# Side-chain replacements in a nanobody against an acyl carrier protein

The target was an acyl carrier protein from Sphingomonadaceae.

Target sequence: MTPADRTRRILREHLGVDAEQLTDDAHLADDLGADSLDPVELALAVEDEFSITVTDDETAACTTVGDWIKLVEGRVG

Starting nanobody sequence: QVKLQESGGGLVQPGESLTLSCAVSVRLSNISLLGWYRQAPGKQREMVASITYDGSTNYLDSVKGRFTVSRDNTKNTVKLQMNSLKPEDTAIYYCNAEKKRRGGPRDYWGQGTQVTVSS

This is the structural model for those sequences.
């Protein structure tokens, strides 16, 4: 699976949404129902899945599915 | 954030009907259990009606046969049809959504809508 596919799986599982909702421009809070705990939990899940480190500032800048995918892709390759 | 907004409350006479509506900010397919709760002054909040993802319903005994919960997946709304209203039904009615998440289920609540049945 590509890093993008693995990131979408993490988002789907953590947010409890349907796979087709995970378009790049989907807004985590407004479209997918993310709350204030989700960025923290997603950061931990992404760090574990990809063996990377992300900062609070980087995760706070991720408001869409595409933002999360770009963050991961920039760190894994 | 899952956001819930109730509407349809008001003042009615005994025996009359009201329909409460709850707008949900996400697809209802994302929600495992939707429900209506009520709280009268000085009492604990109690479940009135619930409906699962697959359409199974449950009701408080005192409202069975008078209240009907339903959902409209295309409009992302949940409704509570309240018939044969009694003064005892006077309360603030809250919409609730339970969403299964990694780490356990989370509950989301609306701000409530007042239903008053005159005595």

All structures and outcomes described here were predicted by computation, and none was measured in an experiment.

## Step 1: S29L and R102H

In the starting binder, S29 in CDR1 hydrogen-bonded to target D18, and R102 in CDR3 lay against target H14 and hydrogen-bonded to it. With S29L and R102H, predicted affinity was lowered relative to the template, meaning the best design so far. The variant could not be placed reliably on the target. Either replacement may have cost a polar contact, and neither was kept.

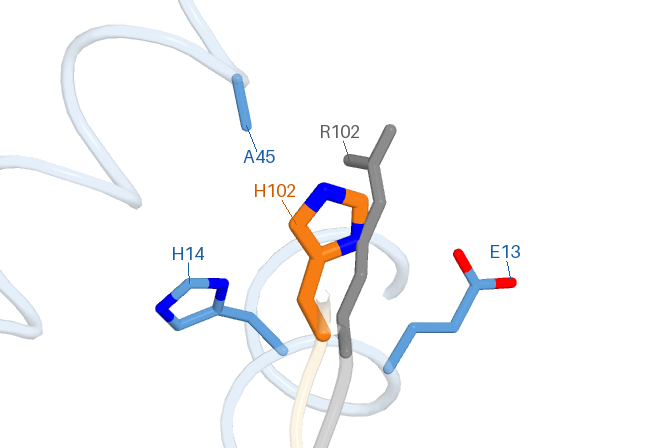
R102H beside target E13, H14 and A45, with the old side chain gray, the new one orange and target residues blue. Only one of the repeated predictions is pictured each time, with dashes for its possible hydrogen bonds; only those that persist from model to model count as bonds in the text.

## Step 2: N30H and R102F

Binder N30 rested against target V17 and hydrogen-bonded to target Q21, while binder R102 engaged target H14. Taking on N30H and R102F resulted in a loss of predicted binding. No dependable pose emerged, and the template stood. The rings may have fitted poorly, although their effects could not be separated.

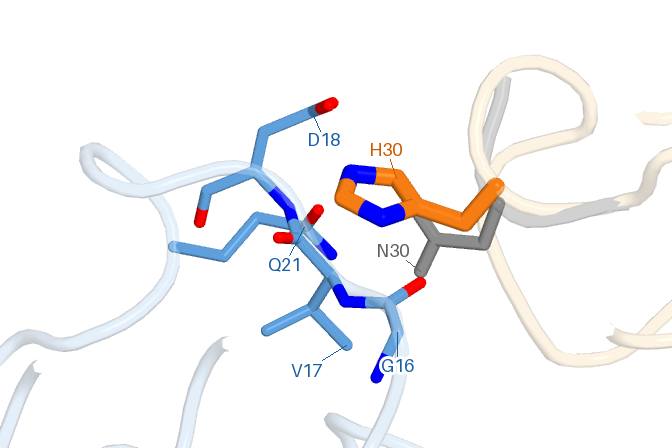
N30H, overlaid on the earlier design's pose, with target G16, V17, D18 and Q21.

## Step 3: N30Y

This step changed only binder N30, the neighbor of target V17 and Q21. Upon N30Y, the complex was predicted to form less readily. Its geometry was uncertain, and the replacement was dropped. Tyrosine was plausibly too large for the space that asparagine had occupied.

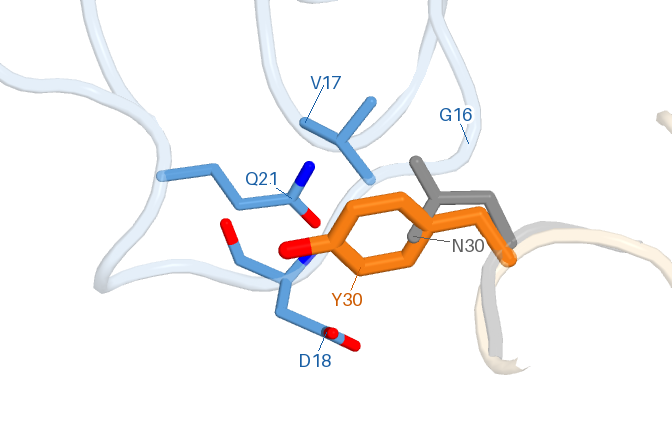
N30Y, overlaid on the earlier design's pose, with target G16, V17, D18 and Q21.

## Step 4: Y53R and G103T

Neither Y53 in the binder's CDR2 nor G103 in its CDR3 had a persistent target contact. With Y53R and G103T, predicted affinity was raised, and both entered the template. T103 lay against target E41 and hydrogen-bonded to it, whereas R53 found no stable partner. A hydroxyl suits a carboxylate, but arginine's charge could also have helped near this acidic surface, so neither replacement could take sole credit.

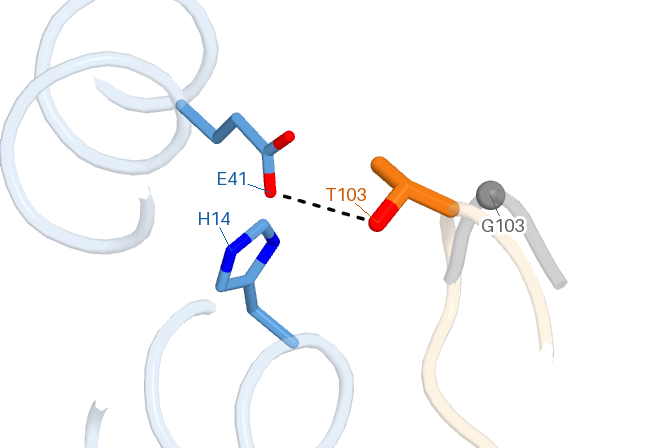
G103T with target H14 and E41.

## Step 5: K99G and R106A

Binder K99 hydrogen-bonded to the backbone of target L15 and L32, and binder R106 formed salt bridges with target D35, D38 and E41. Adopting K99G and R106A brought a large loss of predicted binding. The variant had no reliable pose and was discarded. Together, the replacements removed long, positive CDR3 side chains that probably anchored the loop to backbone carbonyls and acidic groups.

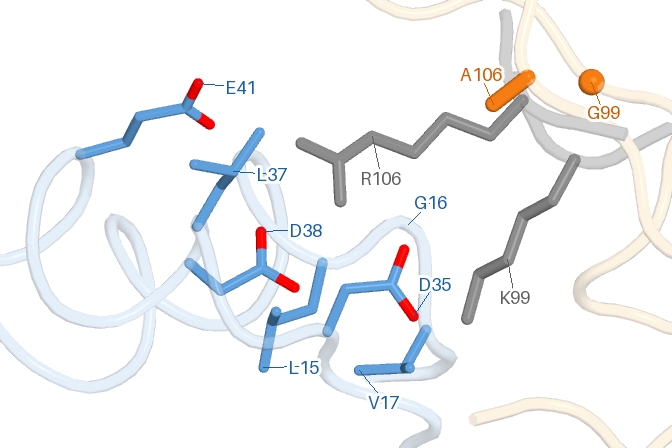
K99G and R106A, overlaid on the earlier design's pose, with target L15, D35, D38, E41 and neighbors.

## Step 6: N30V

Binder N30 still touched target V17 and hydrogen-bonded to target Q21. Upon N30V, the complex was predicted to form more readily, and the variant became the template. V30 nestled against target V17 and L32, suggesting that a compact hydrophobic side chain suited this patch better than an amide or a ring.

Contacts also shifted elsewhere. Binder S29 switched its hydrogen bond from target D18 to Q21, binder R53 gained a salt bridge to target D18, and binder Q1 met target D35. Binder R27 lost its salt bridge to target E20 and its packing against Q21.

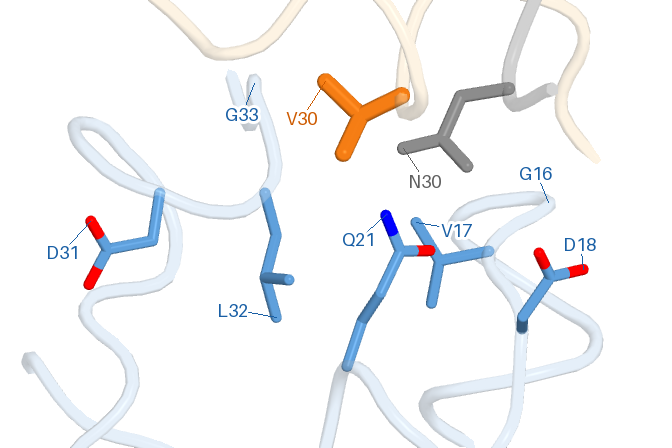
N30V with target V17, Q21, L32 and neighbors.

## Step 7: V30I, L33D and R53Y

Binder V30 sat against target V17 and L32, binder L33 had no lasting target contact, and binder R53 paired with target D18. With V30I, L33D and R53Y, predicted affinity was sharply lowered, and the template was retained. New contacts could not be assigned. Crowding at position 30, a negative charge near an acidic target and the lost salt bridge were all possible causes.

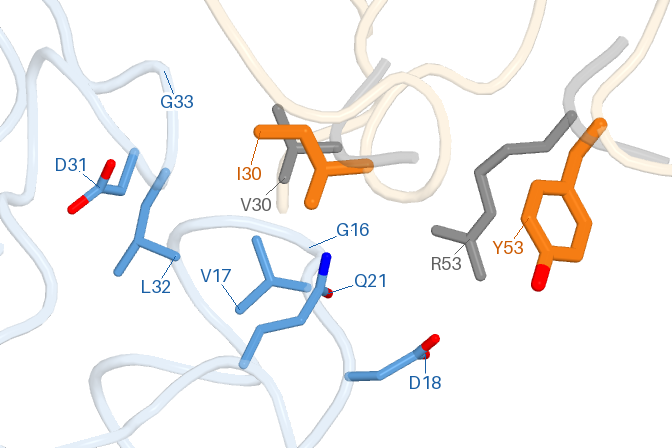
V30I and R53Y with target V17, D18, L32 and neighbors.

## Step 8: S29T and R101K

Binder S29 hydrogen-bonded to target Q21. Binder R101 hydrogen-bonded to the backbone of target G33 and formed salt bridges with D35 and D38, also resting against the latter. Introducing S29T and R101K caused a large loss of modelled binding. The variant lacked a trustworthy pose and was set aside. Lysine kept the charge but perhaps could not reproduce arginine's broad hydrogen bonding; threonine's added methyl group may also have interfered.

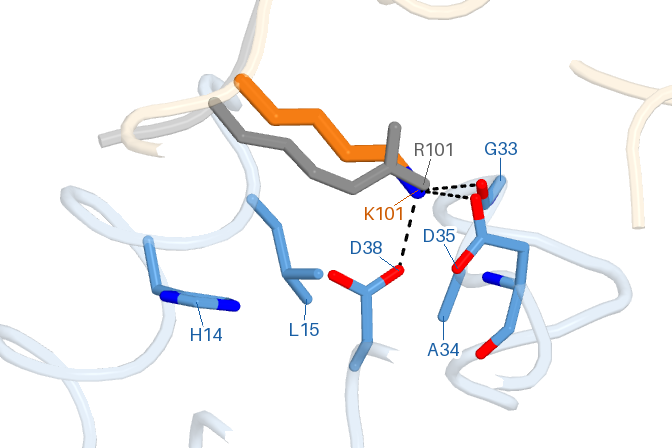
R101K with target H14, G33, D35, D38 and neighbors.

## Step 9: R53N and R101V

Binder R53 paired with target D18, and binder R101 with target D35 and D38. Upon R53N and R101V, the complex was predicted to form far less readily. No clear binding arrangement was found, and both arginines stayed. The loss of charge pairing was a likely cause, with each position's share unknown.

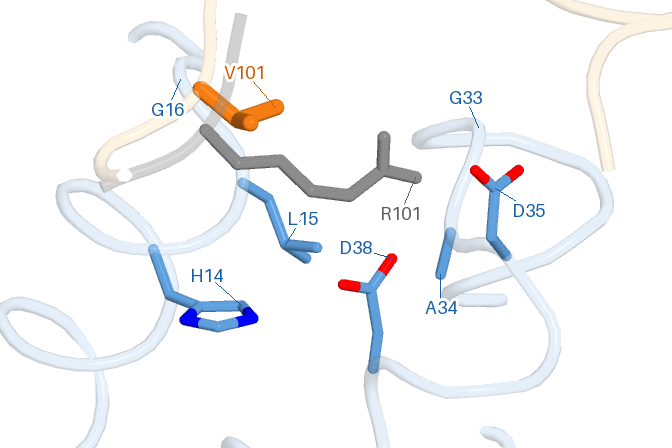
R101V with target G33, D35, D38 and neighbors.

## Step 10: R102K

By this step, binder R102 contacted target H14 through a hydrogen bond between their backbones. With R102K, predicted affinity was raised, and lysine joined the template. K102 preserved that bond and added a salt bridge to target E13, while binder Q1 lost its backbone bond to target A29. The shorter side chain may have placed its charge more suitably for the glutamate.

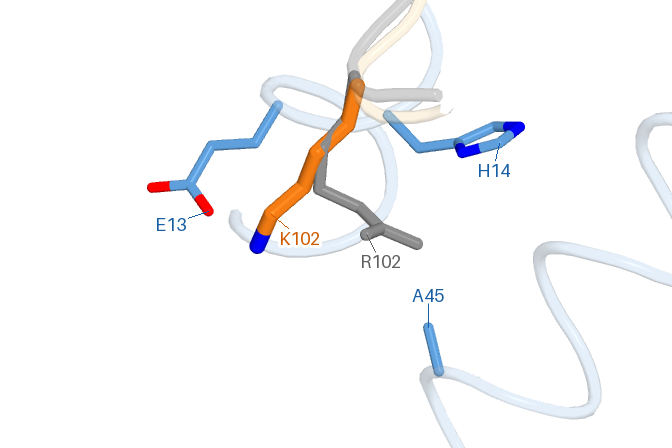
R102K with target E13, H14 and A45.

## Step 11: V30N, R53Y and K102Y

Binder V30 contacted target V17 and L32, binder R53 now only grazed target G16, and binder K102 engaged target E13 and H14. Taking on V30N, R53Y and K102Y led to a large loss of predicted binding. The pose was unresolved, and none was kept. Giving up a hydrophobic contact along with positive charge probably contributed.

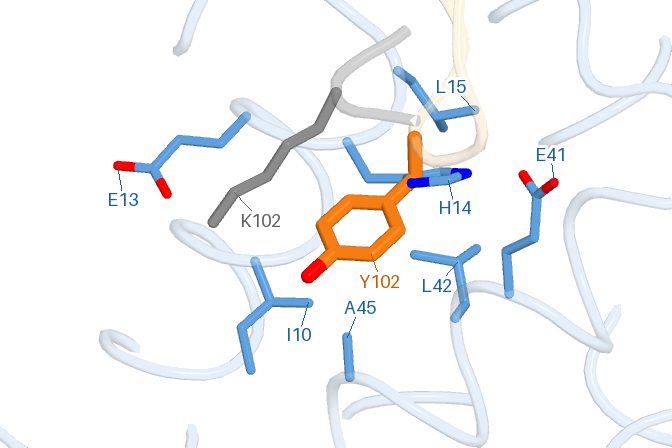
K102Y, overlaid on the earlier design's pose, with target E13, H14, E41 and neighbors.

## Step 12: K102L

Binder K102, with its salt bridge to target E13 and backbone bond to H14, was replaced alone. Upon K102L, the complex was expected to form far less readily. No credible pose remained, and lysine was retained. Leucine offers the same backbone groups, so the result pointed to a need for a flexible, positive side chain, consistent with the histidine, phenylalanine and tyrosine variants.

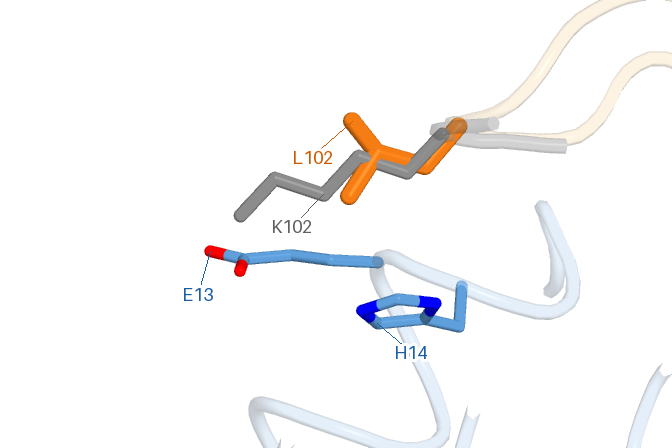
K102L with target E13 and H14.

## Step 13: S32N

Binder S32 in CDR1 had no regular partner on the target. With S32N, predicted affinity was neither appreciably raised nor lowered, and the template was unchanged. N32 likewise made no sustained contact, which may explain the tolerance. Binder Q1 lost its backbone bond to target A34 at no evident cost.

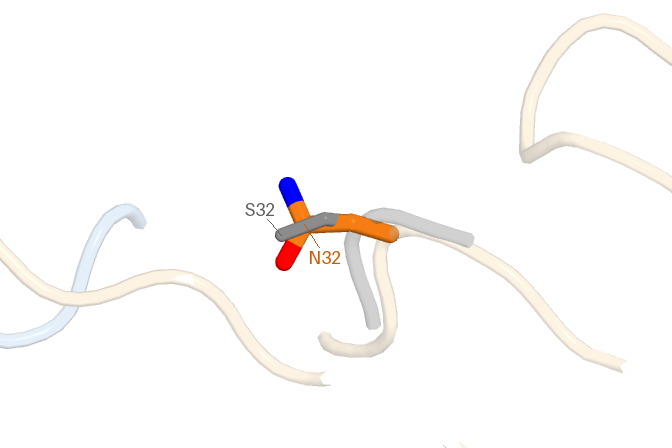
S32N, with no target residue near enough to be drawn.

## Step 14: R101G

Binder R101 linked the backbone of target G33 with the carboxylates of target D35 and D38. Adopting R101G produced a large loss of computed binding. The variant could not be positioned with confidence and was rejected. This step isolated the importance of R101, probably for its salt bridges and hydrogen bonding, although glycine may also have loosened the loop.

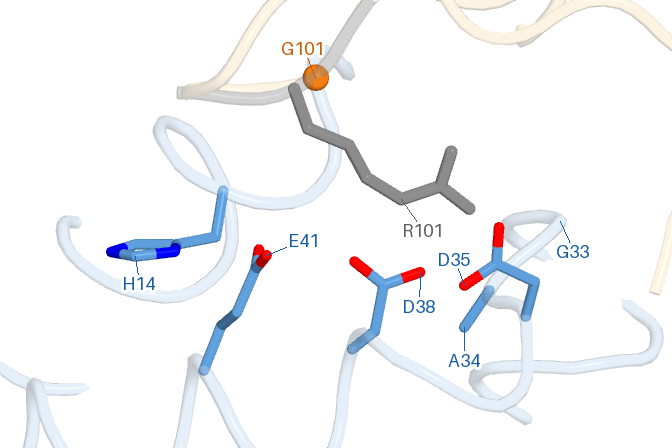
R101G with target G33, D35, D38 and neighbors.

## Step 15: T52S and K100R

Binder T52 had no persistent target contact, and binder K100 only brushed target L15 and G16. Upon T52S and K100R, the complex was predicted to form more readily, and both were carried forward. S52 still had no partner, and R100 lightly touched target H14, L15 and G16. These marginal contacts did not explain the gain.

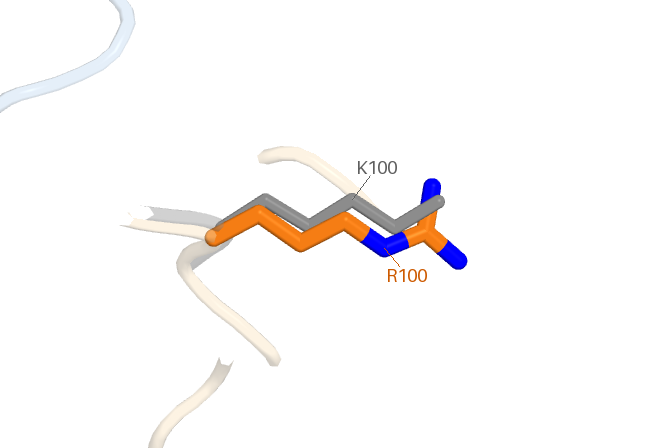
K100R, with no target residue near enough to be drawn.

## Step 16: R27K, S32N and D107N

Binder R27 made only glancing contact with target Q21, and binder S32 and D107 had no stable target partners. With R27K, S32N and D107N, predicted affinity was raised, and all three entered the template. None of the new residues held a target contact, and binder R101 lost its packing against target D38, so the contacts offered no explanation. Removing the negative charge of D107 may have eased repulsion, but it was not tested alone.

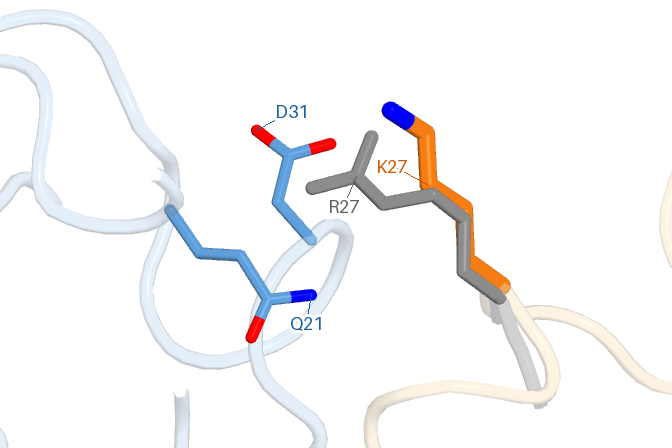
R27K with target Q21 and D31.

## Step 17: R100Y and T103R

Binder R100 skimmed target H14, L15 and G16, while binder T103 lay against target E41 and hydrogen-bonded to it. Introducing R100Y and T103R resulted in a large loss of predicted binding. No dependable pose was obtained, and the template stood. Arginine may have been too long to replace threonine despite its complementary charge, or position 100 may have needed to stay positive.

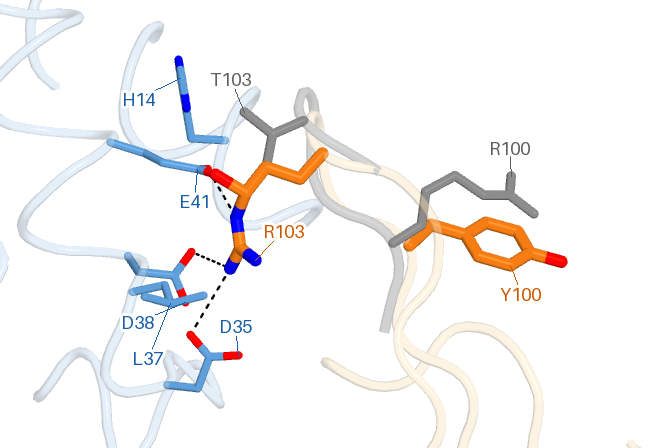
T103R and R100Y with target H14, D35, L37, D38 and E41.

## The final design

The best design was the template from step 16, carrying R27K, N30V, S32N, T52S, Y53R, K100R, R102K, G103T and D107N. It was predicted to bind far better than the starting nanobody, and its interface was modelled with confidence.

Final sequence: QVKLQESGGGLVQPGESLTLSCAVSVKLSVINLLGWYRQAPGKQREMVASISRDGSTNYLDSVKGRFTVSRDNTKNTVKLQMNSLKPEDTAIYYCNAEKRRKTGPRNYWGQGTQVTVSS

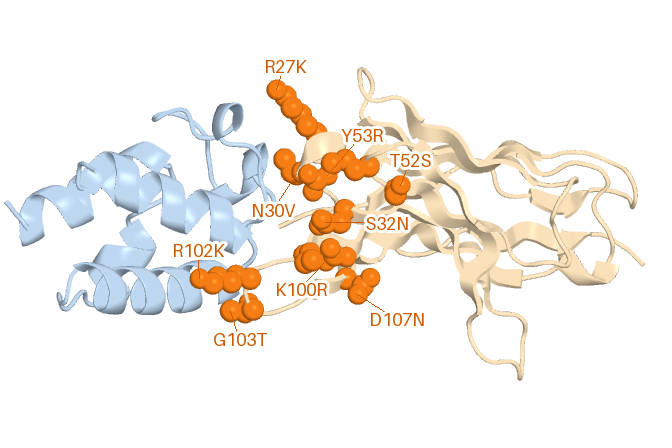
The whole final complex, with the target pale blue, the binder pale orange and side chains that differ from the start as orange spheres.

## What this target wants from a binder

The predictions favored a positively charged CDR3 facing target D35, D38 and E41. Binder R101 and R106 supplied the salt bridges, while binder T103 and Y108 hydrogen-bonded to target E41 and D35, respectively. Binder K99 reached the target backbone at L15 and L32. Lysine was preferred at binder position 102, although only its backbone bond to target H14, and not its salt bridge to E13, persisted in the final model.

In CDR1, the predictions favored a compact valine at position 30 against target V17 and L32, with binder S29 hydrogen-bonding to target Q21. The binder's framework residues Q1 and V2 added packing against target D35 and G33, respectively.

The clearest things to avoid, each predicted to weaken binding on its own, were tyrosine at binder position 30, glycine at 101 and leucine at 102. Combinations that removed K99 and R106, or replaced S29, R53 or T103, were also disfavored. Positive charge alone appeared insufficient, since some variants that preserved it fared poorly, and side-chain length and shape probably mattered as well.